# Designing an antibody against a sponge death domain-containing protein

Target, a death domain-containing protein from Amphimedon queenslandica (residues written without a prefix): MSTVRRRVFLLGINQLRLVRDVLKESNFIDAKWFDLGVELDLPYPQLKNIEDTYVNNPSRCLRECLSLWLTSANNCTWESLASALERMNQKPAATYGVPFESKLKL

Starting antibody Fv (heavy chain H: and light chain L:, each numbered sequentially): VH: EVQLVESGGGVVQPGGSLRLSCVASGFALLFYSMNWVRQAPGKGLEWVAFVAGVEGEKYYAESVRGRFTISRDDSKNTVFLQMDSLRPEDTAIYYCAKERFTDIGGEATFYLDHWGQGTLVTVSS VL: QSALTQPASVSGSPGQSITISCTGTSSDSISYLAVSWYRQHPGEAPKAIIFDNSIRPSGISNRFSGSKFGNTASLTISGLQAEDEADYYCAADDDNNNLLFGGGTKVTVL

The predicted pose of the binder on its target:
């Protein structure tokens, strides 16, 4: 049990809109939603099911991926999201840095 | 590579004001809580102020509450410490420090994983 | 600092092990809190060496180990080397949203 009150801001499904807004502000590309789901440690079969259900709709797939994360994962925090984004941008060895530190913010 | 670079220190009279800046690079400031920690000459570390990431909640040590204001400009990847009504006891090196979240040990915890080089504030009496 | 007590100094010879204590000033003040440790060489910024009582950040030698038993956290440096001569601080968050540092311990390598 954590006793540190200022520390743990846990995200749940009620923050889905806020998370989506933050990703939009950070220039996240919706088509990369699957890779984000992998770095958030979401189960591959569930990510594949989202992909197959919402074919060619990356915006909806991203929303469903984030919904899955916020309802099923432990300790959803802004930092855990940031860490996933960092790992995603380092795979493959792409030219992008962390999302907000990218030289191209398209 | 994560870097934090403080600036804005200097010599000021008691009752004066200074504004410190901490420019971050190598990570997206928006997601992370940030701290100011100071160290008086020959003394230990003293936490001064905290600002949370996205939510922006702020906390202050009792010794500075009402006189210092922490703020952030995430679009410039910069944290500030506005220091008003300065006193001789505020003389210190001021460090900017980044928090890192971890729950590896089974409990949510934070530690200061990167520190800047510090900037010296001298309040002459 | 009033909340975390460290010895002012600890010394040892090269190759020895030393232990630095960090004790809460009230009977359970850190018993349920995560303690971190920071090393500061002269003229440099502090560097994290232990977090969550016992875990080392990447790049920190396994000569550093941490533990906590009851209201006392401990940092042990084994195989003491000249480069370990520094100031060491424990830290923990309190219930009032303060980050508390211990008073610091100067380690001298004889």
């Amino acid at each position: 049990m954590s006793t540190v009150r200022r520390r743990v801001f846990l995200l749940g499904i009620n923050q889905l809109r806020l998370v989506r807004d933050v990703l939009k502000e950070s220039n996240f590309i919706d088509a990369k939603w699957f890779d984000l789901g992998v770095e958030l440690d979401l189960p591959y079969p569930q990510l594949k099911n989202i992909e197959d259900t919402y074919v060619n709709n990356p915006s909806r797939c991203l929303r469903e991926c984030l919904s899955l994360w916020l309802t099923s994962a432990n300790n959803c925090t802004w930092e855990s999201l940031a860490s996933a984004l960092e790992r995603m941008n380092q795979k493959p060895a792409a030219t992008y840095g962390v999302p907000f530190e990218s030289k191209l913010k398209l | 590579e994560v870097q934090l670079v403080e600036s804005g220190g200097g010599v000021v009279q008691p009752g004066g004001s200074l504004r410190l800046s901490c420019v971050a690079s190598g990570f997206a400031l928006l997601f992370y809580s940030m701290n100011w920690v100071r160290q008086a000459p020959g003394k230990g570390l003293e936490w001064v102020a905290f600002v949370a990431g996205v939510e922006g909640e702020k906390y202050y040590a009792e010794s500075v509450r009402g006189r210092f204001t922490i703020s952030r400009d995430d679009s410039k990847n910069t944290v500030f410490l506005q220091m008003d009504s300065l006193r001789p006891e505020d003389t210190a090196i001021y460090y900017c420090a980044k928090e890192r979240f971890t729950d590896i040990g089974g409990e949510a915890t934070f530690y200061l994983d990167h520190w800047g080089q510090g900037t010296l504030v001298t309040v002459s009496s | 600092q009033s909340a975390l007590t460290q010895p002012a100094s600890v010394s040892g010879s090269p190759g020895q092990s030393i232990t630095i204590s960090c004790t809460g000033t009230s009977s359970d003040s850190i018993s349920y809190l995560a303690v971190s440790w920071y090393r500061q060489h002269p003229g440099e910024a502090p560097k994290a060496i232990i977090f969550d009582n016992s875990i080392r950040p990447s790049g920190i030698s396994n000569r550093f180990s941490g533990s906590k038993f009851g209201n006392t956290a401990s940092l042990t440096i084994s195989g003491l080397q000249a480069e370990d001569e520094a100031d060491y601080y424990c830290a923990a968050d309190d219930d009032n949203n303060n980050l508390l540092f211990g008073g610091g311990t100067k380690v001298t390598v004889l």

Every structure and binding effect described here is a computed prediction, and none has been measured.

## 1. H:p.Tyr32Phe

Does H:Tyr32 in CDR-H1 need its hydroxyl? The starting design has no reliable pose, so its contacts are unknown. With phenylalanine, it is predicted to bind worse. The pose stays uncertain and offers no explanation, and the starting design remains the parent.

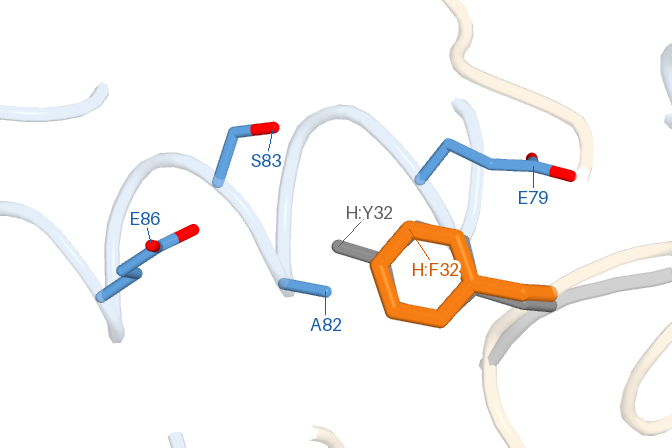
H:p.Tyr32Phe near Glu79, Ala82, Ser83 and Glu86, with the old side chain gray, the new one orange and target residues blue. Each close-up shows one of several predicted models, with close polar atoms joined by dashes; some don't hold up in repeat predictions, and the text doesn't count them.

## 2. H:p.Glu99Gln

What if H:Glu99 in CDR-H3, also without known contacts, becomes a neutral amide? The change is predicted to be very helpful and gives a new parent. A credible pose emerges, with H:Gln99 grazing Arg7 and Glu79. Removing the charge may relieve repulsion from Glu79 or the cost of burying an acid.

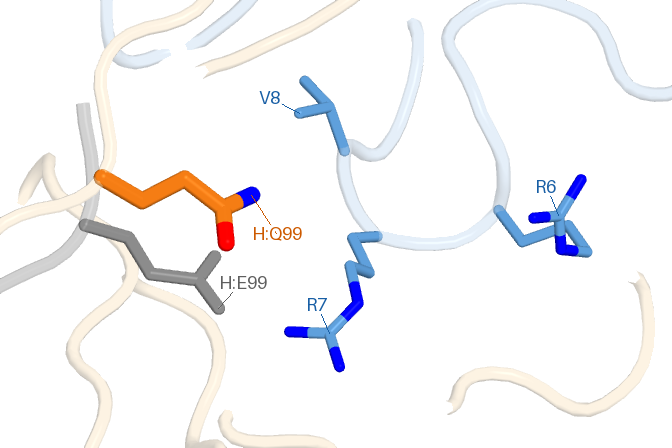
H:p.Glu99Gln beside Arg6, Arg7 and Val8.

## 3. H:p.Phe101Pro/p.Ala108Ser

Can CDR-H3 take a proline and a serine together? H:Phe101 rests against Val8, Asn75, Thr77 and Glu79, and its backbone hydrogen-bonds to Glu79. The H:Ala108 backbone bonds to Arg5.

This variant is predicted to bind much worse. In a shifted pose, serine touches Val8 and bonds to Asn75, while proline keeps only packing against Glu79. Losing the ring and backbone bonds could explain this, though neither change is tested alone.

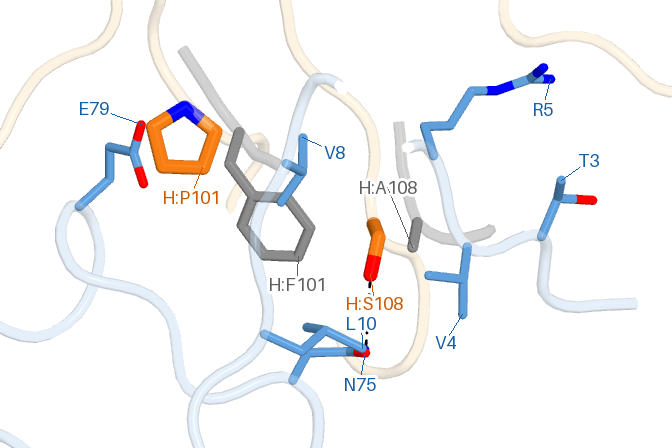
H:p.Phe101Pro/p.Ala108Ser with Arg5, Val8, Asn75 and Glu79.

## 4. L:p.Leu99Val

Will a smaller side chain do for L:Leu99 in CDR-L3, which only brushes Arg7? Valine is predicted to be very harmful, and no dependable pose remains. So light a contact hardly explains this. Perhaps leucine supports the neighboring loops.

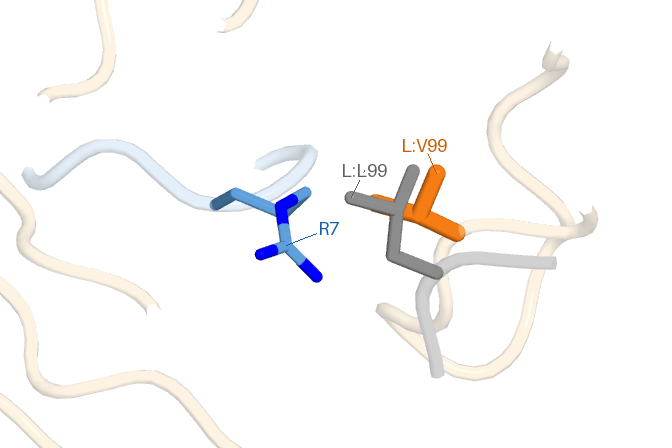
L:p.Leu99Val next to Arg7.

## 5. H:p.Phe31Gln/p.Asp103Tyr

What happens when one loop loses a ring and another gains one? H:Phe31 in CDR-H1 lies against Val22, Trp78, Ala82 and Leu104, while H:Asp103 in CDR-H3 hydrogen-bonds to Asn75.

The pair is predicted to bind far worse, and the pose becomes uncertain. Glutamine probably suits that hydrophobic patch poorly, but the tyrosine may share the blame.

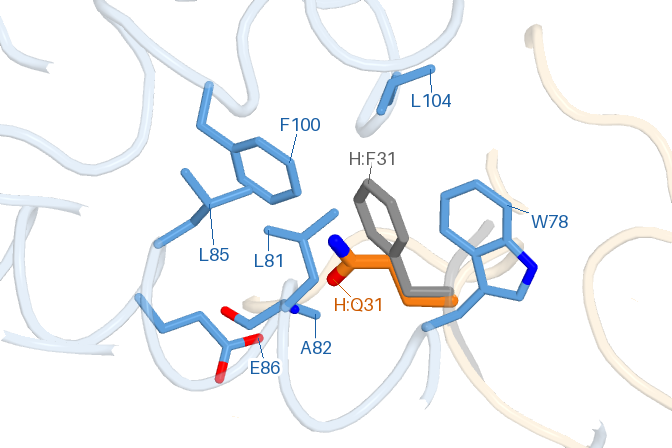
H:p.Phe31Gln overlaid on the parent's pose, near Trp78, Ala82, Leu85 and Leu104.

## 6. H:p.Phe50Val

Could valine replace H:Phe50 in CDR-H2, whose ring leans on Arg7? The swap is predicted to be harmful. Valine still touches Arg7, but H:Ala52 and H:Glu57 lose Phe9 as H:Glu55 picks it up. The ring likely offers arginine a broader face and holds the loop in position.

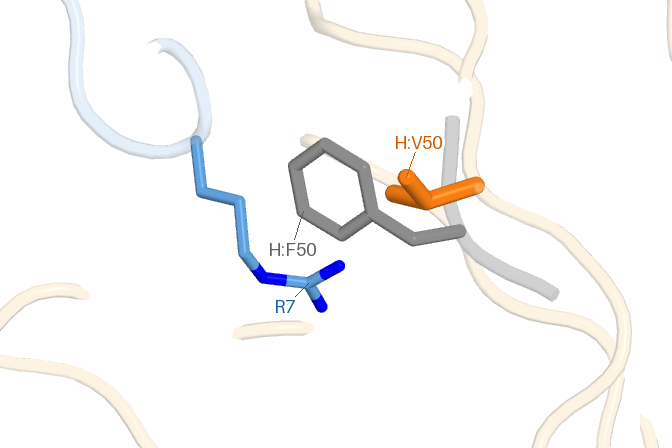
H:p.Phe50Val beside Arg7.

## 7. H:p.Glu57Ile

How does isoleucine compare with H:Glu57, which meets Phe9 from CDR-H2? This variant is predicted to bind better and becomes the parent. Isoleucine keeps the Phe9 contact and H:Glu55 reaches Leu18, although H:Tyr32 loses a hydrogen bond to Glu86. A hydrocarbon side chain is plausibly a better neighbor for an aromatic ring than a carboxylate is.

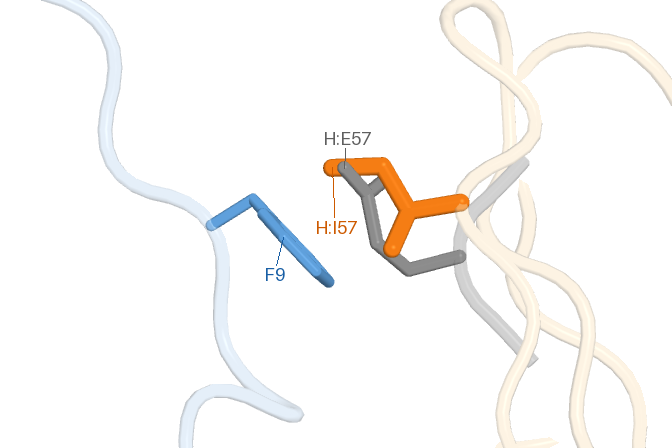
H:p.Glu57Ile beside Phe9.

## 8. H:p.Gln99Asp

Would a short acid serve at H:Gln99, which now hydrogen-bonds to the Arg7 backbone? Aspartate is predicted to be very harmful, leaving no trustworthy pose. Like the original glutamate, it cannot donate a hydrogen bond from its side chain. The site seems to prefer a neutral amide despite the nearby arginine.

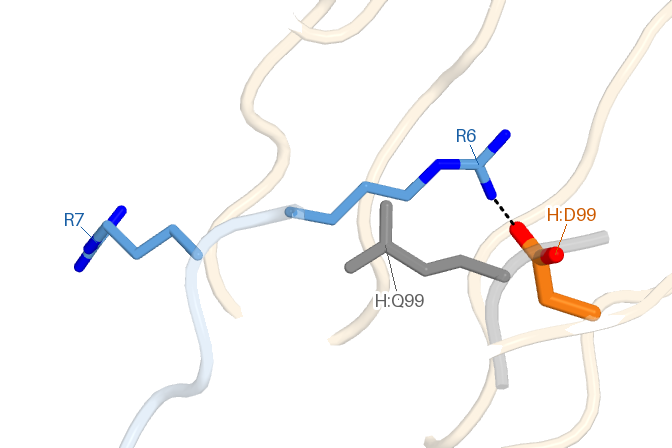
H:p.Gln99Asp near Arg6 and Arg7.

## 9. H:p.Ala108Leu

Is there room for more bulk at H:Ala108, which now just skims Val8 and Asn75? With leucine, the antibody is predicted to bind worse. The new side chain meets Val8, Leu10 and Asn75, but the pose moves, separating H:Phe101 from Asn75 and H:Phe110 from Val8. Its contacts apparently come at its neighbors' expense.

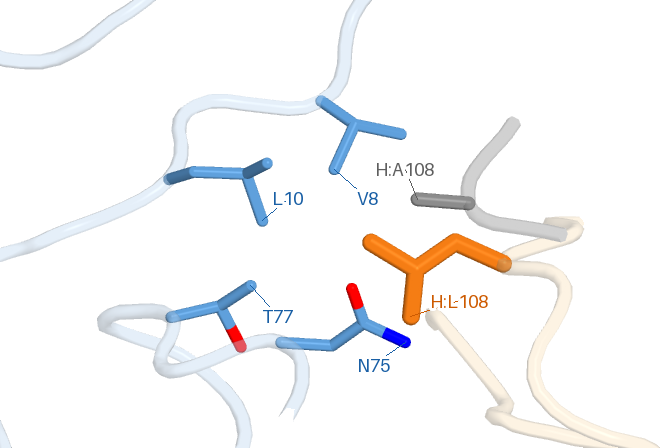
H:p.Ala108Leu among Val8, Leu10, Asn75 and Thr77.

## 10. H:p.Tyr32Lys/p.Asn35Gln

Can CDR-H1 accept a positive charge and a longer amide? H:Tyr32 sits against Glu79 and Ala82, and H:Asn35 hydrogen-bonds to Arg7.

Together the changes are predicted to be very harmful, with no reliable pose. Lysine might pair with Glu79 but gives up the ring's packing, and glutamine may be too long for the Arg7 bond. Their effects cannot be separated.

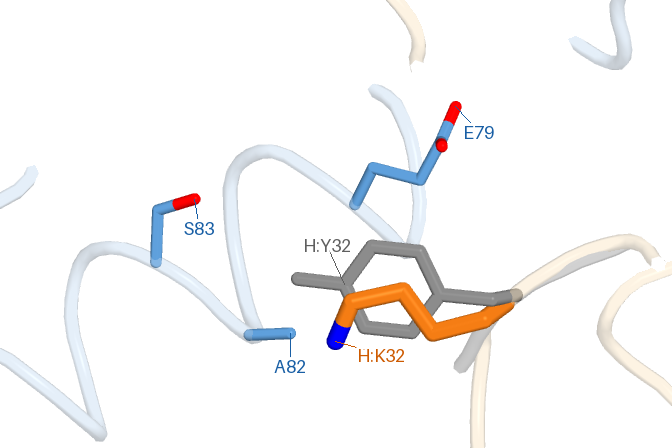
H:p.Tyr32Lys overlaid on the parent's pose, near Glu79, Ala82 and Ser83.

## 11. H:p.Phe101Leu

Must H:Phe101 be aromatic? In this parent it contacts Val8, Asn75 and Thr77, with a backbone bond to Glu79.

The leucine variant is predicted to bind worse. Leucine touches Val8, Thr77 and Glu79 but loses Asn75 and the backbone bond. As the pose shifts, H:Gly106 and H:Ala108 engage Asn75 and H:Tyr32 regains Glu86, while H:Glu55 leaves Leu18 and H:Phe110 leaves Val8. The flat ring probably seats the loop better.

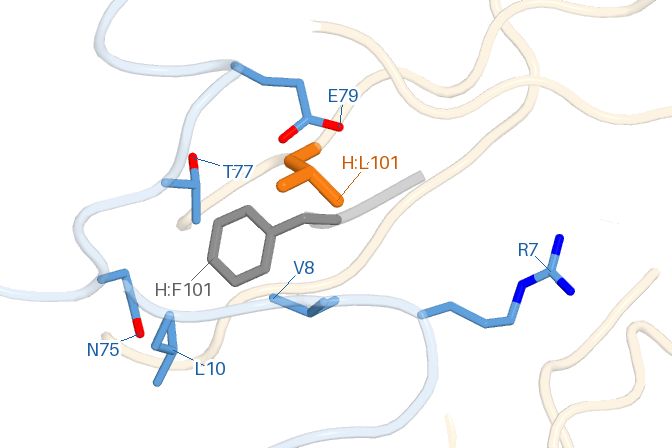
H:p.Phe101Leu with Val8, Asn75, Thr77 and Glu79.

## 12. H:p.Tyr59Trp

What does a larger ring do at H:Tyr59 in CDR-H2, which lightly touches Phe9? Tryptophan is predicted to be harmful. It makes no consistent contact with the target, perhaps because it cannot fit in tyrosine's orientation.

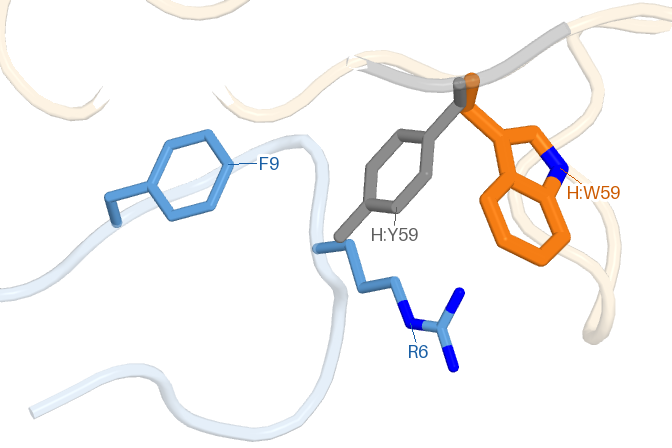
H:p.Tyr59Trp near Arg6 and Phe9.

## 13. H:p.Ala52Ser/p.Phe110Tyr

How do two added hydroxyls fare? H:Ala52 in CDR-H2 contacts Phe9, and H:Phe110 in CDR-H3 lies against Arg7 and Val8.

The pair is predicted to be helpful, and both changes enter the parent. The pose adjusts, both positions keep their packing, and H:Tyr110 adds a hydrogen bond to Arg7. That bond is a plausible cause, though the serine may also contribute.

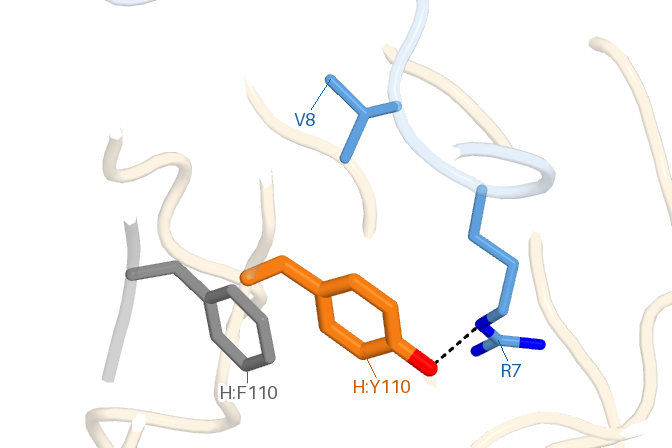
H:p.Phe110Tyr beside Arg7 and Val8.

## 14. H:p.Phe101Leu

Does leucine behave differently in the updated parent? H:Phe101 here touches Val8, Asn75, Thr77 and Glu79 and keeps its backbone bond to Glu79.

Once again, the variant is predicted to bind worse. Leucine loses Asn75 and the backbone bond, and H:Tyr110 loses Val8. A new salt bridge from L:Asp93 to Arg7 does not appear to compensate. Similar losses in two backgrounds strengthen the case for the ring.

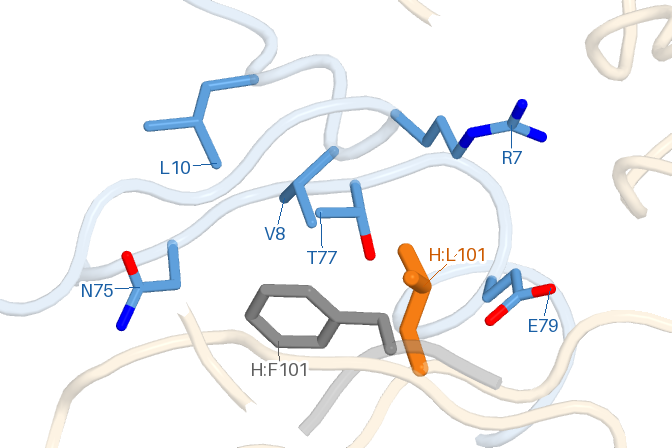
H:p.Phe101Leu among Arg7, Val8, Asn75, Thr77 and Glu79.

## 15. H:p.Gln99Ile/p.Asp103Tyr

Can packing stand in for two hydrogen bonds? H:Gln99 bonds to the Arg7 backbone, while H:Asp103 bonds to Asn75 and rests against it.

This combination is predicted to bind much worse. In a shifted pose, isoleucine touches Arg7 and tyrosine touches Asn74 and Asn75, but both bonds vanish. So do those from H:Asn35 and H:Tyr110 to Arg7, although L:Asp93 gains a salt bridge there. Disrupting this polar network is the likely cost, and neither change can be singled out.

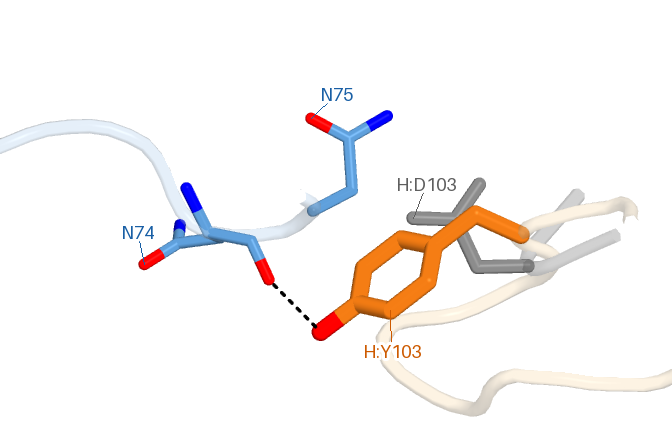
H:p.Asp103Tyr beside Asn74 and Asn75.

## What the target wants from a binder

The best design is variant 13, which carries H:p.Ala52Ser/p.Glu57Ile/p.Glu99Gln/p.Phe110Tyr. It has a confidently modelled interface and is predicted to bind far better than the starting design.

Its sequence: VH: EVQLVESGGGVVQPGGSLRLSCVASGFALLFYSMNWVRQAPGKGLEWVAFVSGVEGIKYYAESVRGRFTISRDDSKNTVFLQMDSLRPEDTAIYYCAKQRFTDIGGEATYYLDHWGQGTLVTVSS VL: QSALTQPASVSGSPGQSITISCTGTSSDSISYLAVSWYRQHPGEAPKAIIFDNSIRPSGISNRFSGSKFGNTASLTISGLQAEDEADYYCAADDDNNNLLFGGGTKVTVL

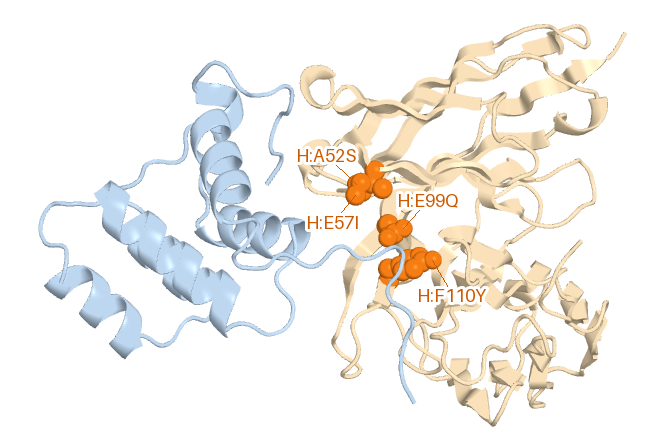
The final complex, with the target pale blue, the antibody pale orange and the side chains that differ from the start as orange spheres.

The predictions favor surrounding Arg7, in the target's N-terminal loop, with neutral hydrogen-bonding groups and aromatic rings. H:Gln99 bonds to its backbone, H:Asn35 and H:Tyr110 add further bonds, and H:Trp47, H:Phe50 and H:Tyr59 pack against it. Acids lie on the flank, where H:Glu107 pairs with Arg5 and L:Asp95 with Arg6, though neither is varied here.

Elsewhere, the models favor hydrophobic H:Ile57 against Phe9 and aromatic H:Phe101 across Val8, Asn75, Thr77 and Glu79. They also retain H:Phe31 on the patch formed by Val22, Trp78, Ala82 and Leu104, H:Tyr32 against the helix bearing Glu79, and H:Asp103 bonded to Asn75. H:Phe31 and H:Asp103 are changed only in pairs, so their individual importance is less certain.

The predictions argue against an acid at H:99, smaller aliphatic side chains at H:50, H:101 or L:99, and extra bulk at H:59 or H:108. A new contact is unlikely to help if it displaces the ones around it.